# Side-chain replacements in a minibinder against an IDEAL domain-containing protein

The target is an IDEAL domain-containing protein from Thermoactinomycetaceae.

Target sequence: MAKHKSYTKEKKPNNPPKPRYTNQANLFHRDVIAPLERRYRQCLQAREYESARALLRELETARREHRILIHRNERVKIN

Starting binder sequence: MKEAVERMIELAKIDGKKGRMALYDYTNGFDDKTVFSKEDNAIADELSDVIHMGSQKETIAYLEALLERIQ

A model of the two together, with the target as the first chain:
């Protein structure tokens, strides 16, 4: 049973729902890096190696930007 | 994958930004070298969220639970 609660998911997380903070690097990972990684893995699974190579180049560029954001370590509140 | 997760646990135990960057670099390299199954892709996504959003303690606990699952 992977799910813990039902789909009607009451708004009762185990933790206080507000204290979570993230930084701009985390948002960049969610919005840019993770989608590229997913597409890269999908291309590898489909044996689409030219597409995978192009995505890896995009990942390399995005990871360079991501490292800059990690270095800045700027916190933002989630939502 | 087992040995990679064991390595990630060791890196996650390093305090501070140094440990965080080491874990981040390691997971990037592992992802680039590995062809994941569909199930493992979901795990990789979840691990990425834990590394970026969770505390050090939560990350270690997640990785240790993951290690048991993949054995």

Nothing here is measured; all structures and outcomes are computed predictions.

## Step 1: Thr27Tyr

Thr27 sits in helix 2 of the starting binder, which has no reliable placement on the target. The Thr27Tyr variant is predicted to gain affinity and becomes the baseline. Tyr27 only grazes target Glu37 and Arg41, so its contacts do little to explain the gain.

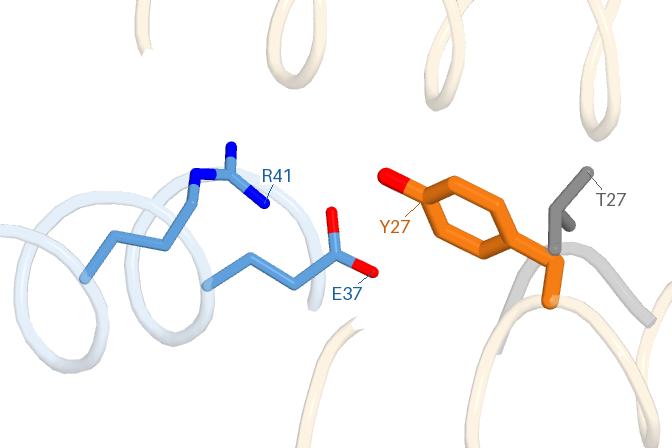
Thr27Tyr, with the old side chain gray, the new one orange, and target Glu37 and Arg41 blue. Dashes in these pictures mark polar contacts in a single prediction; the text follows the consensus of the predictions, so the two can differ.

## Step 2: Asp31Glu

Binder Asp31, in helix 2, forms a salt bridge with target Arg41 but lies near the like-charged Glu37. Entry — Asp31Glu: a predicted improvement on the baseline, carried forward. Glu31 keeps that bridge, packs against target Glu37 and adds a bridge to Arg63. The extra methylene probably lets it reach both arginines.

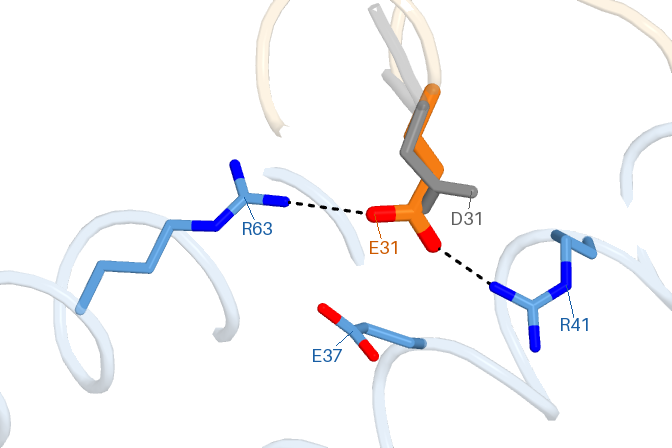
Asp31Glu with target Glu37, Arg41 and Arg63.

## Step 3: Asn28Trp

Binder Asn28, in helix 2, rests against target Arg63. Our calculations indicate that Asn28Trp disfavors complex formation, so the baseline stands. The indole touches both target Arg63 and Arg67, a broader contact that leaves the loss unexplained.

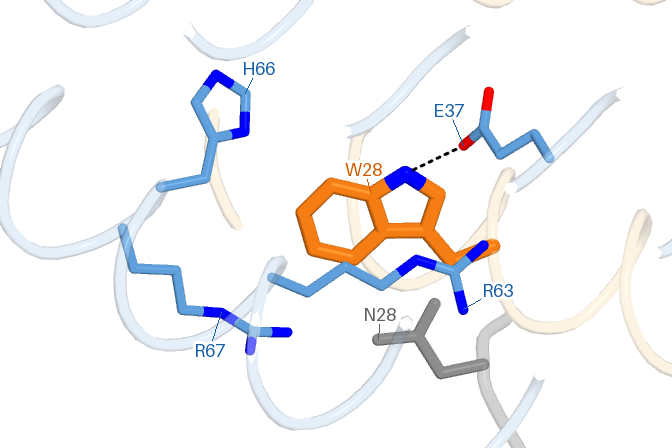
Asn28Trp with target Glu37, Arg63, His66 and Arg67.

## Step 4: Asp32Lys and Met53Leu

Binder Asp32, in helix 2, makes a salt bridge with target Arg63, a backbone hydrogen bond to Tyr40 and a contact with Leu56. Binder Met53, in helix 3, lies against target Asn26 and His29. The double variant is predicted to lose much affinity and is dropped. It has no dependable docking, possibly because lysine repels target Arg63, though either replacement could be responsible.

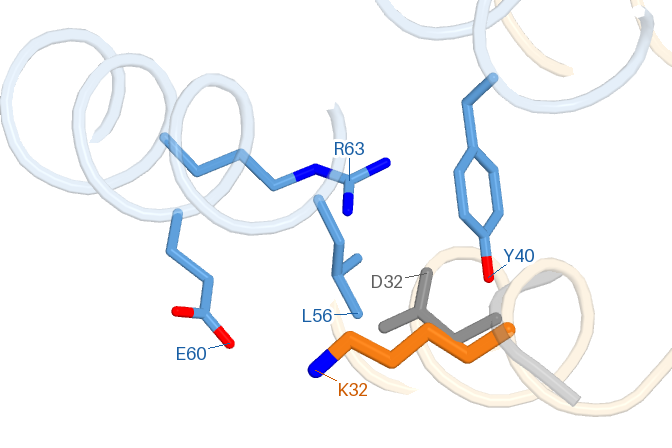
Asp32Lys with target Tyr40, Leu56, Glu60 and Arg63.

## Step 5: Asp49Gln and Met53Leu

In binder helix 3, Asp49 hydrogen-bonds to target His29, while Met53 touches target Asn26 and His29. Entry — Asp49Gln with Met53Leu: a large predicted regression from the baseline, not kept. The modelled complex becomes uncertain. Disturbed contacts around target His29 are a plausible cause, but neither replacement is isolated.

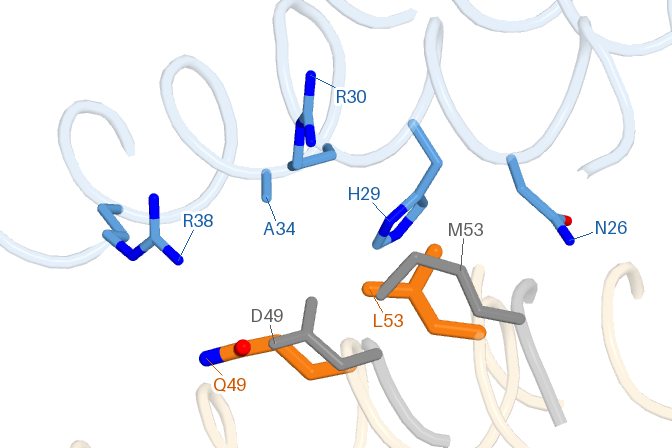
Asp49Gln and Met53Leu with target Asn26, His29, Arg30, Ala34 and Arg38.

## Step 6: Asp32Arg

Binder Asp32, which contacts target Tyr40, Leu56 and Arg63, now changes alone. Our calculations indicate that Asp32Arg strongly disfavors complex formation, and aspartate stays. No reliable arrangement emerges. Charge reversal likely turns attraction to target Arg63 into repulsion, which also fits the lysine result.

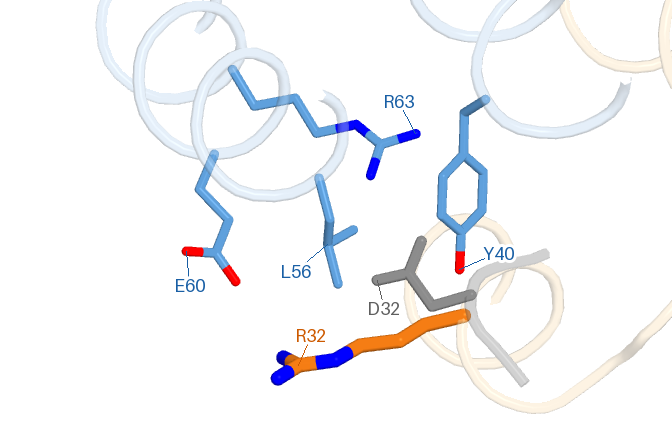
Asp32Arg with target Tyr40, Leu56, Glu60 and Arg63.

## Step 7: Phe36His

Phe36, in the binder loop between helices 2 and 3, leans on target Arg41 and makes a backbone hydrogen bond to Gln45. The Phe36His variant is predicted to lose affinity and is set aside. His36 touches target Arg41 and Leu44, but the hydrogen bond disappears, as do binder Glu31's contacts with target Glu37 and Arg63. The smaller, more polar ring may shift how the binder sits.

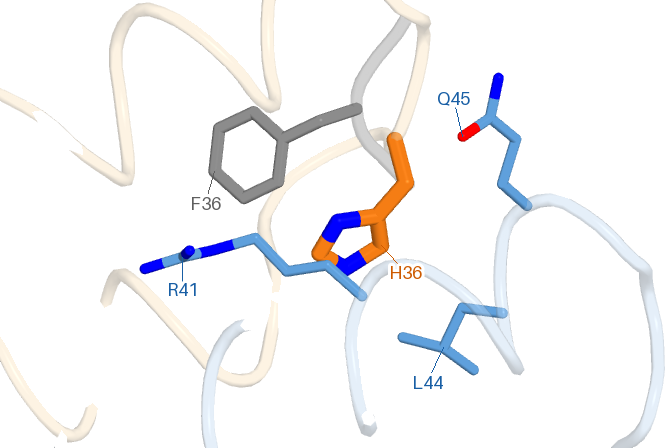
Phe36His with target Arg41, Leu44 and Gln45.

## Step 8: Phe36Leu

An aliphatic side chain replaces binder Phe36, the partner of target Arg41 and Gln45. Entry — Phe36Leu: a predicted regression, leaving the baseline unchanged. Leu36 preserves the backbone bond to target Gln45 but loses the packing against Arg41. A flat phenyl ring probably suits that arginine better than a branched chain does.

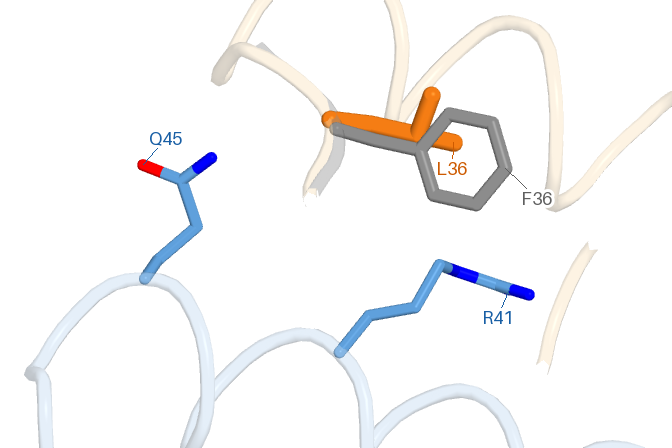
Phe36Leu with target Arg41 and Gln45.

## Step 9: Met21Arg and His52Phe

Binder Met21, in helix 2, touches target Arg67 and Ile70. Binder His52, in helix 3, hydrogen-bonds to target His29 and packs against it and His66. Our calculations indicate that the pair favors complex formation, and both are kept.

Phe52 still contacts both target histidines, without the hydrogen bond, while binder Arg21 lies near the like-charged target Arg67. Binder Asn28 gains a hydrogen bond to target Arg63, and binder Ser37 loses its backbone bond to target Gln45. Nonpolar packing by Phe52 may outweigh these costs, but the credit cannot be divided.

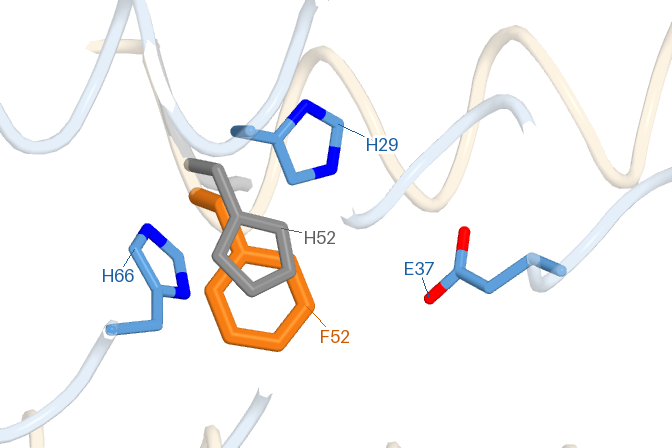
His52Phe with target His29, Glu37 and His66.

## Step 10: Asn41Asp and Ile43Thr

In binder helix 3, Asn41 hydrogen-bonds to target Arg41 and Gln45, while Ile43 makes no lasting target contact. The double variant is predicted to lose affinity sharply and is discarded. It cannot be placed with confidence. Aspartate removes a hydrogen-bond donor and threonine removes nonpolar bulk; either might matter.

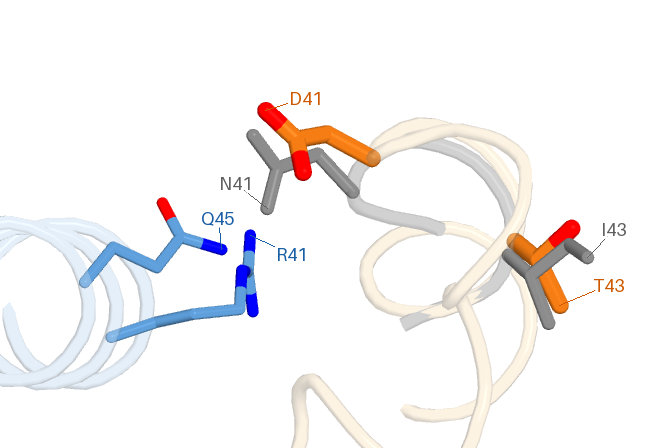
Asn41Asp and Ile43Thr laid onto the earlier design's pose, with target Arg41 and Gln45.

## Step 11: Ala44Met

Binder Ala44, in helix 3, sits against target Arg41. Entry — Ala44Met: a predicted regression from the baseline, not adopted. Met44 still touches that arginine, and binder Asn41 now packs there too, but binder Phe36 loses its backbone bond to target Gln45. The added bulk may displace the neighboring loop.

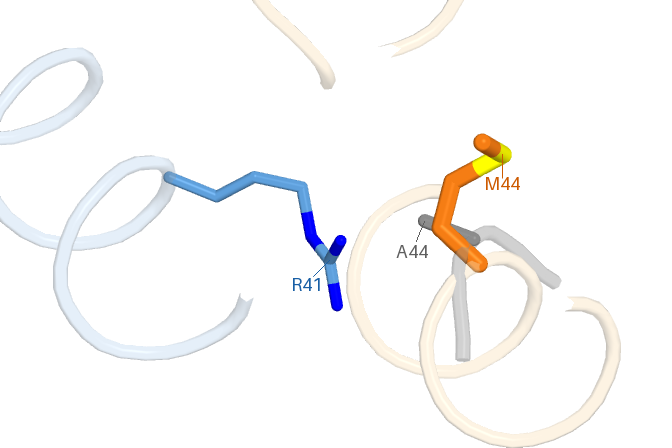
Ala44Met with target Arg41.

## Step 12: Ser37Glu and Ile43Thr

Ser37, in the binder loop, only brushes target Gln45, and binder Ile43 has no steady partner on the target. Our calculations indicate that the pair strongly disfavors complex formation, so neither is kept. No trustworthy interface remains to inspect. Ile43Thr, shared with step 10, is a possible common cause.

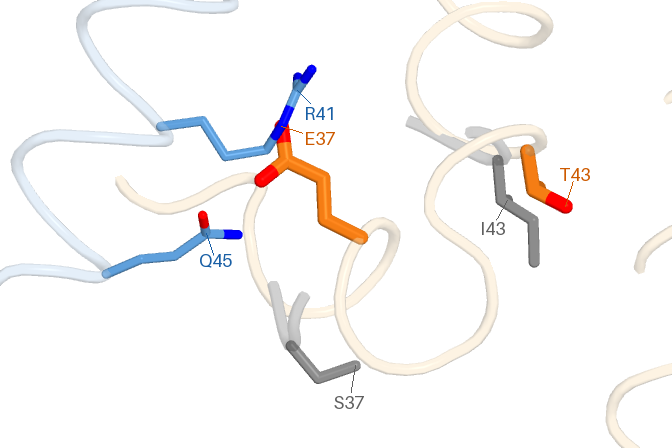
Ser37Glu and Ile43Thr laid onto the earlier design's pose, with target Arg41 and Gln45.

## Step 13: Tyr24Ile and Asn28Trp

In binder helix 2, Tyr24 rests on target Ile70, and Asn28 touches and hydrogen-bonds to target Arg63. The double variant is predicted to lose much affinity and is dropped.

Ile24 makes no consistent target contact, while Trp28 lies against target Arg63 and His66. Binder Ser37 regains its backbone bond to target Gln45, but binder Glu31 loses its bridge to target Arg41, and binder Met53 leaves target His29. Losing the tyrosine's packing may contribute, though its effect is not isolated.

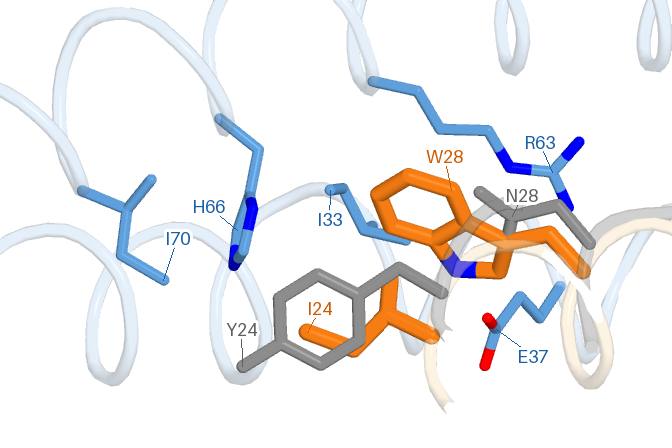
Tyr24Ile and Asn28Trp with target Ile33, Glu37, Arg63, His66 and Ile70.

## Step 14: Lys17Arg and Phe36Tyr

Binder Lys17, in helix 2, scarcely reaches target His71, while binder Phe36 engages target Arg41 and Gln45. Entry — Lys17Arg with Phe36Tyr: a large predicted regression, so the baseline holds. The docking becomes unreliable. An added hydroxyl may fit poorly at the sensitive position 36, but Lys17Arg could also contribute.

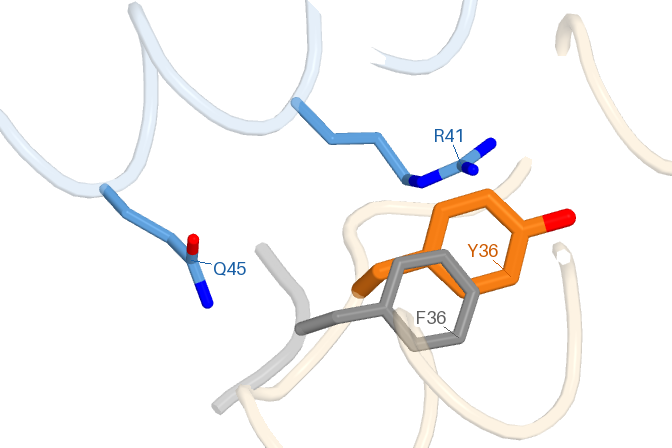
Phe36Tyr with target Arg41 and Gln45.

## Step 15: Ile43Thr

Binder Ile43, which has no stable target contact, now changes alone. Our calculations indicate that Ile43Thr strongly disfavors complex formation, and isoleucine stays. The binder loses its defined placement, which interface contacts cannot explain. A smaller, polar residue may weaken helix 3 or its packing within the binder. This replacement could account for steps 10 and 12, leaving the effects of Asn41Asp and Ser37Glu unknown.

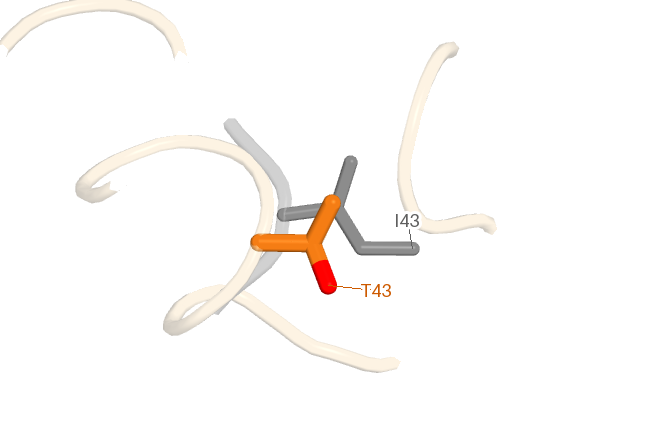
Ile43Thr laid onto the earlier design's pose, with no target residue close enough to draw.

## Step 16: Asp25Glu and Asn28Trp

In binder helix 2, Asp25 forms a salt bridge with target Arg67, and Asn28 touches and hydrogen-bonds to target Arg63. The double variant is predicted to gain affinity and becomes the baseline.

Glu25 keeps the bridge, and Trp28 spreads across target Arg63, His66 and Arg67. Binder Tyr24, Ser37 and Met53 gain contacts with target His66, Gln45 and Arg30, respectively. Binder Glu31 loses its bridge to target Arg41, and binder Phe52 leaves target His66. The longer glutamate may hold Arg67 where the indole can pack against it. However, the baseline has also changed since step 3, so Glu25 need not be the reason tryptophan now fits.

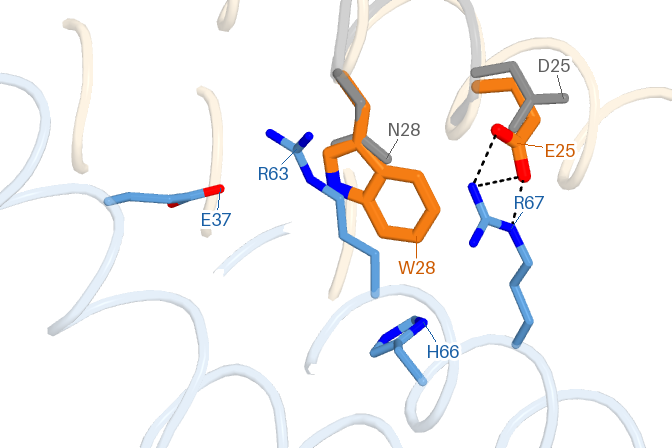
Asp25Glu and Asn28Trp with target Glu37, Arg63, His66 and Arg67.

## Step 17: Arg20His and Glu31Arg

In binder helix 2, Arg20 grazes target Ile70, while Glu31 lies against target Glu37 and bridges to Arg63. Entry — Arg20His with Glu31Arg: a large predicted regression from the baseline, not kept. No convincing complex forms in the model. A positive charge near target Arg41 and Arg63 is the likelier cause, although neither replacement is tested alone.

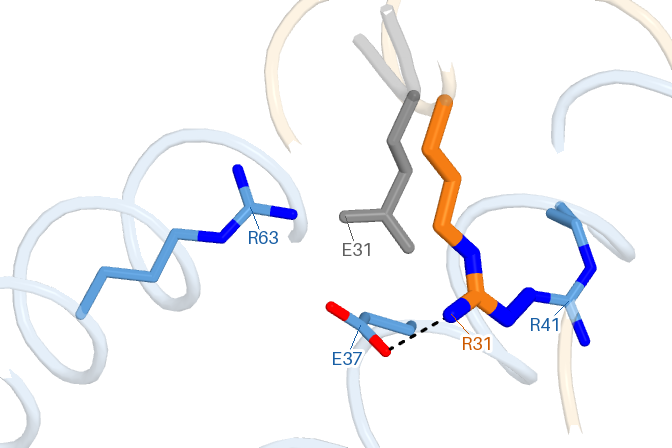
Glu31Arg with target Glu37, Arg41 and Arg63.

## Step 18: Ser37Asn

Binder Ser37 now makes a backbone hydrogen bond to target Gln45. Our calculations indicate that Ser37Asn is roughly neutral toward complex formation, and serine stays. Asn37 only skims target Gln45, suggesting that this particular bond contributes little.

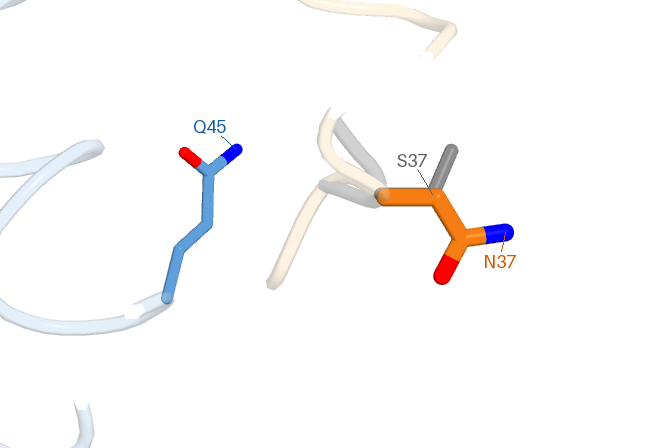
Ser37Asn with target Gln45.

## Step 19: Ser48Pro

Binder Ser48, in helix 3, hydrogen-bonds to target His29 and Glu37. The Ser48Pro variant is predicted to lose affinity heavily and is discarded. Its position on the target is unresolved. Proline lacks both the hydroxyl and a backbone NH, so it probably removes those bonds and distorts the helix.

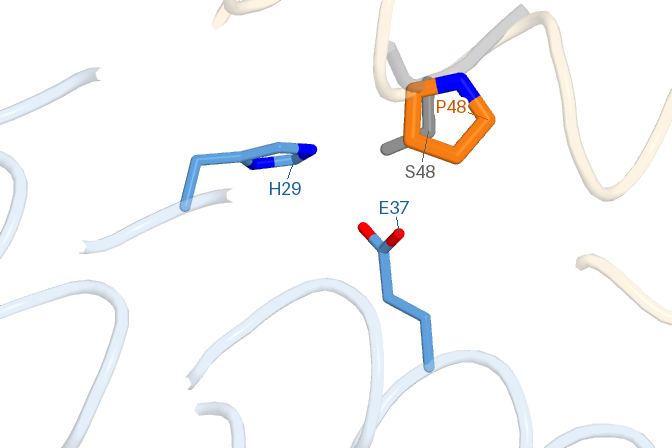
Ser48Pro laid onto the earlier design's pose, with target His29 and Glu37.

## The resulting design

The best design is the baseline from step 16, carrying Met21Arg, Asp25Glu, Thr27Tyr, Asn28Trp, Asp31Glu and His52Phe. It is predicted to bind far better than the start, with a confidently modelled interface.

Final binder sequence: MKEAVERMIELAKIDGKKGRRALYEYYWGFEDKTVFSKEDNAIADELSDVIFMGSQKETIAYLEALLERIQ

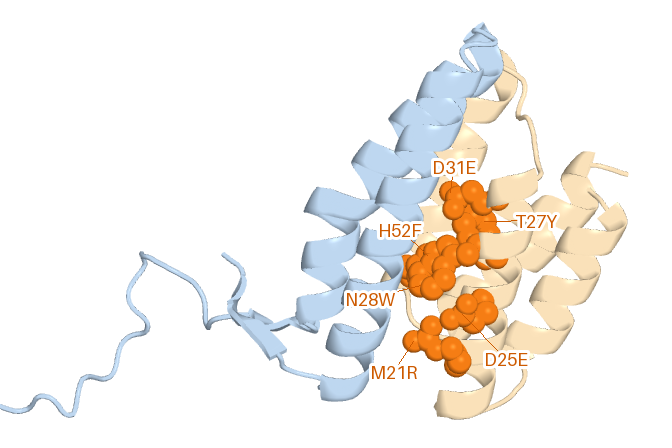
The whole final complex, with the target pale blue, the binder pale orange and side chains that differ from the start as orange spheres.

## What this target wants from a binder

The predictions favor acidic and aromatic side chains facing the target's arginine-rich helices. Binder Glu25 pairs with target Arg67, binder Glu31 and Asp32 with target Arg63, and binder Asp45 with target Arg41. The binder's Tyr24 and Trp28 cover the target patch of Arg63, His66, Arg67 and Ile70, although tryptophan is favored only in the design that also carries Glu25. Tyrosine is preferred to threonine at binder position 27 despite its sparse contacts.

In the binder's loop and helix 3, the predictions favor Phe36 and a small Ala44 against target Arg41, and a hydrogen-bonding Ser48 beside target His29 and Glu37. Binder Phe52 and Met53 supply nonpolar packing on target His29, though neither is tested alone.

They disfavor positive charge at binder position 32 and probably 31, histidine or leucine at 36, extra bulk at 44 and proline at 48. They also favor keeping the nonpolar Ile43, which appears to matter even without steady contact with the target.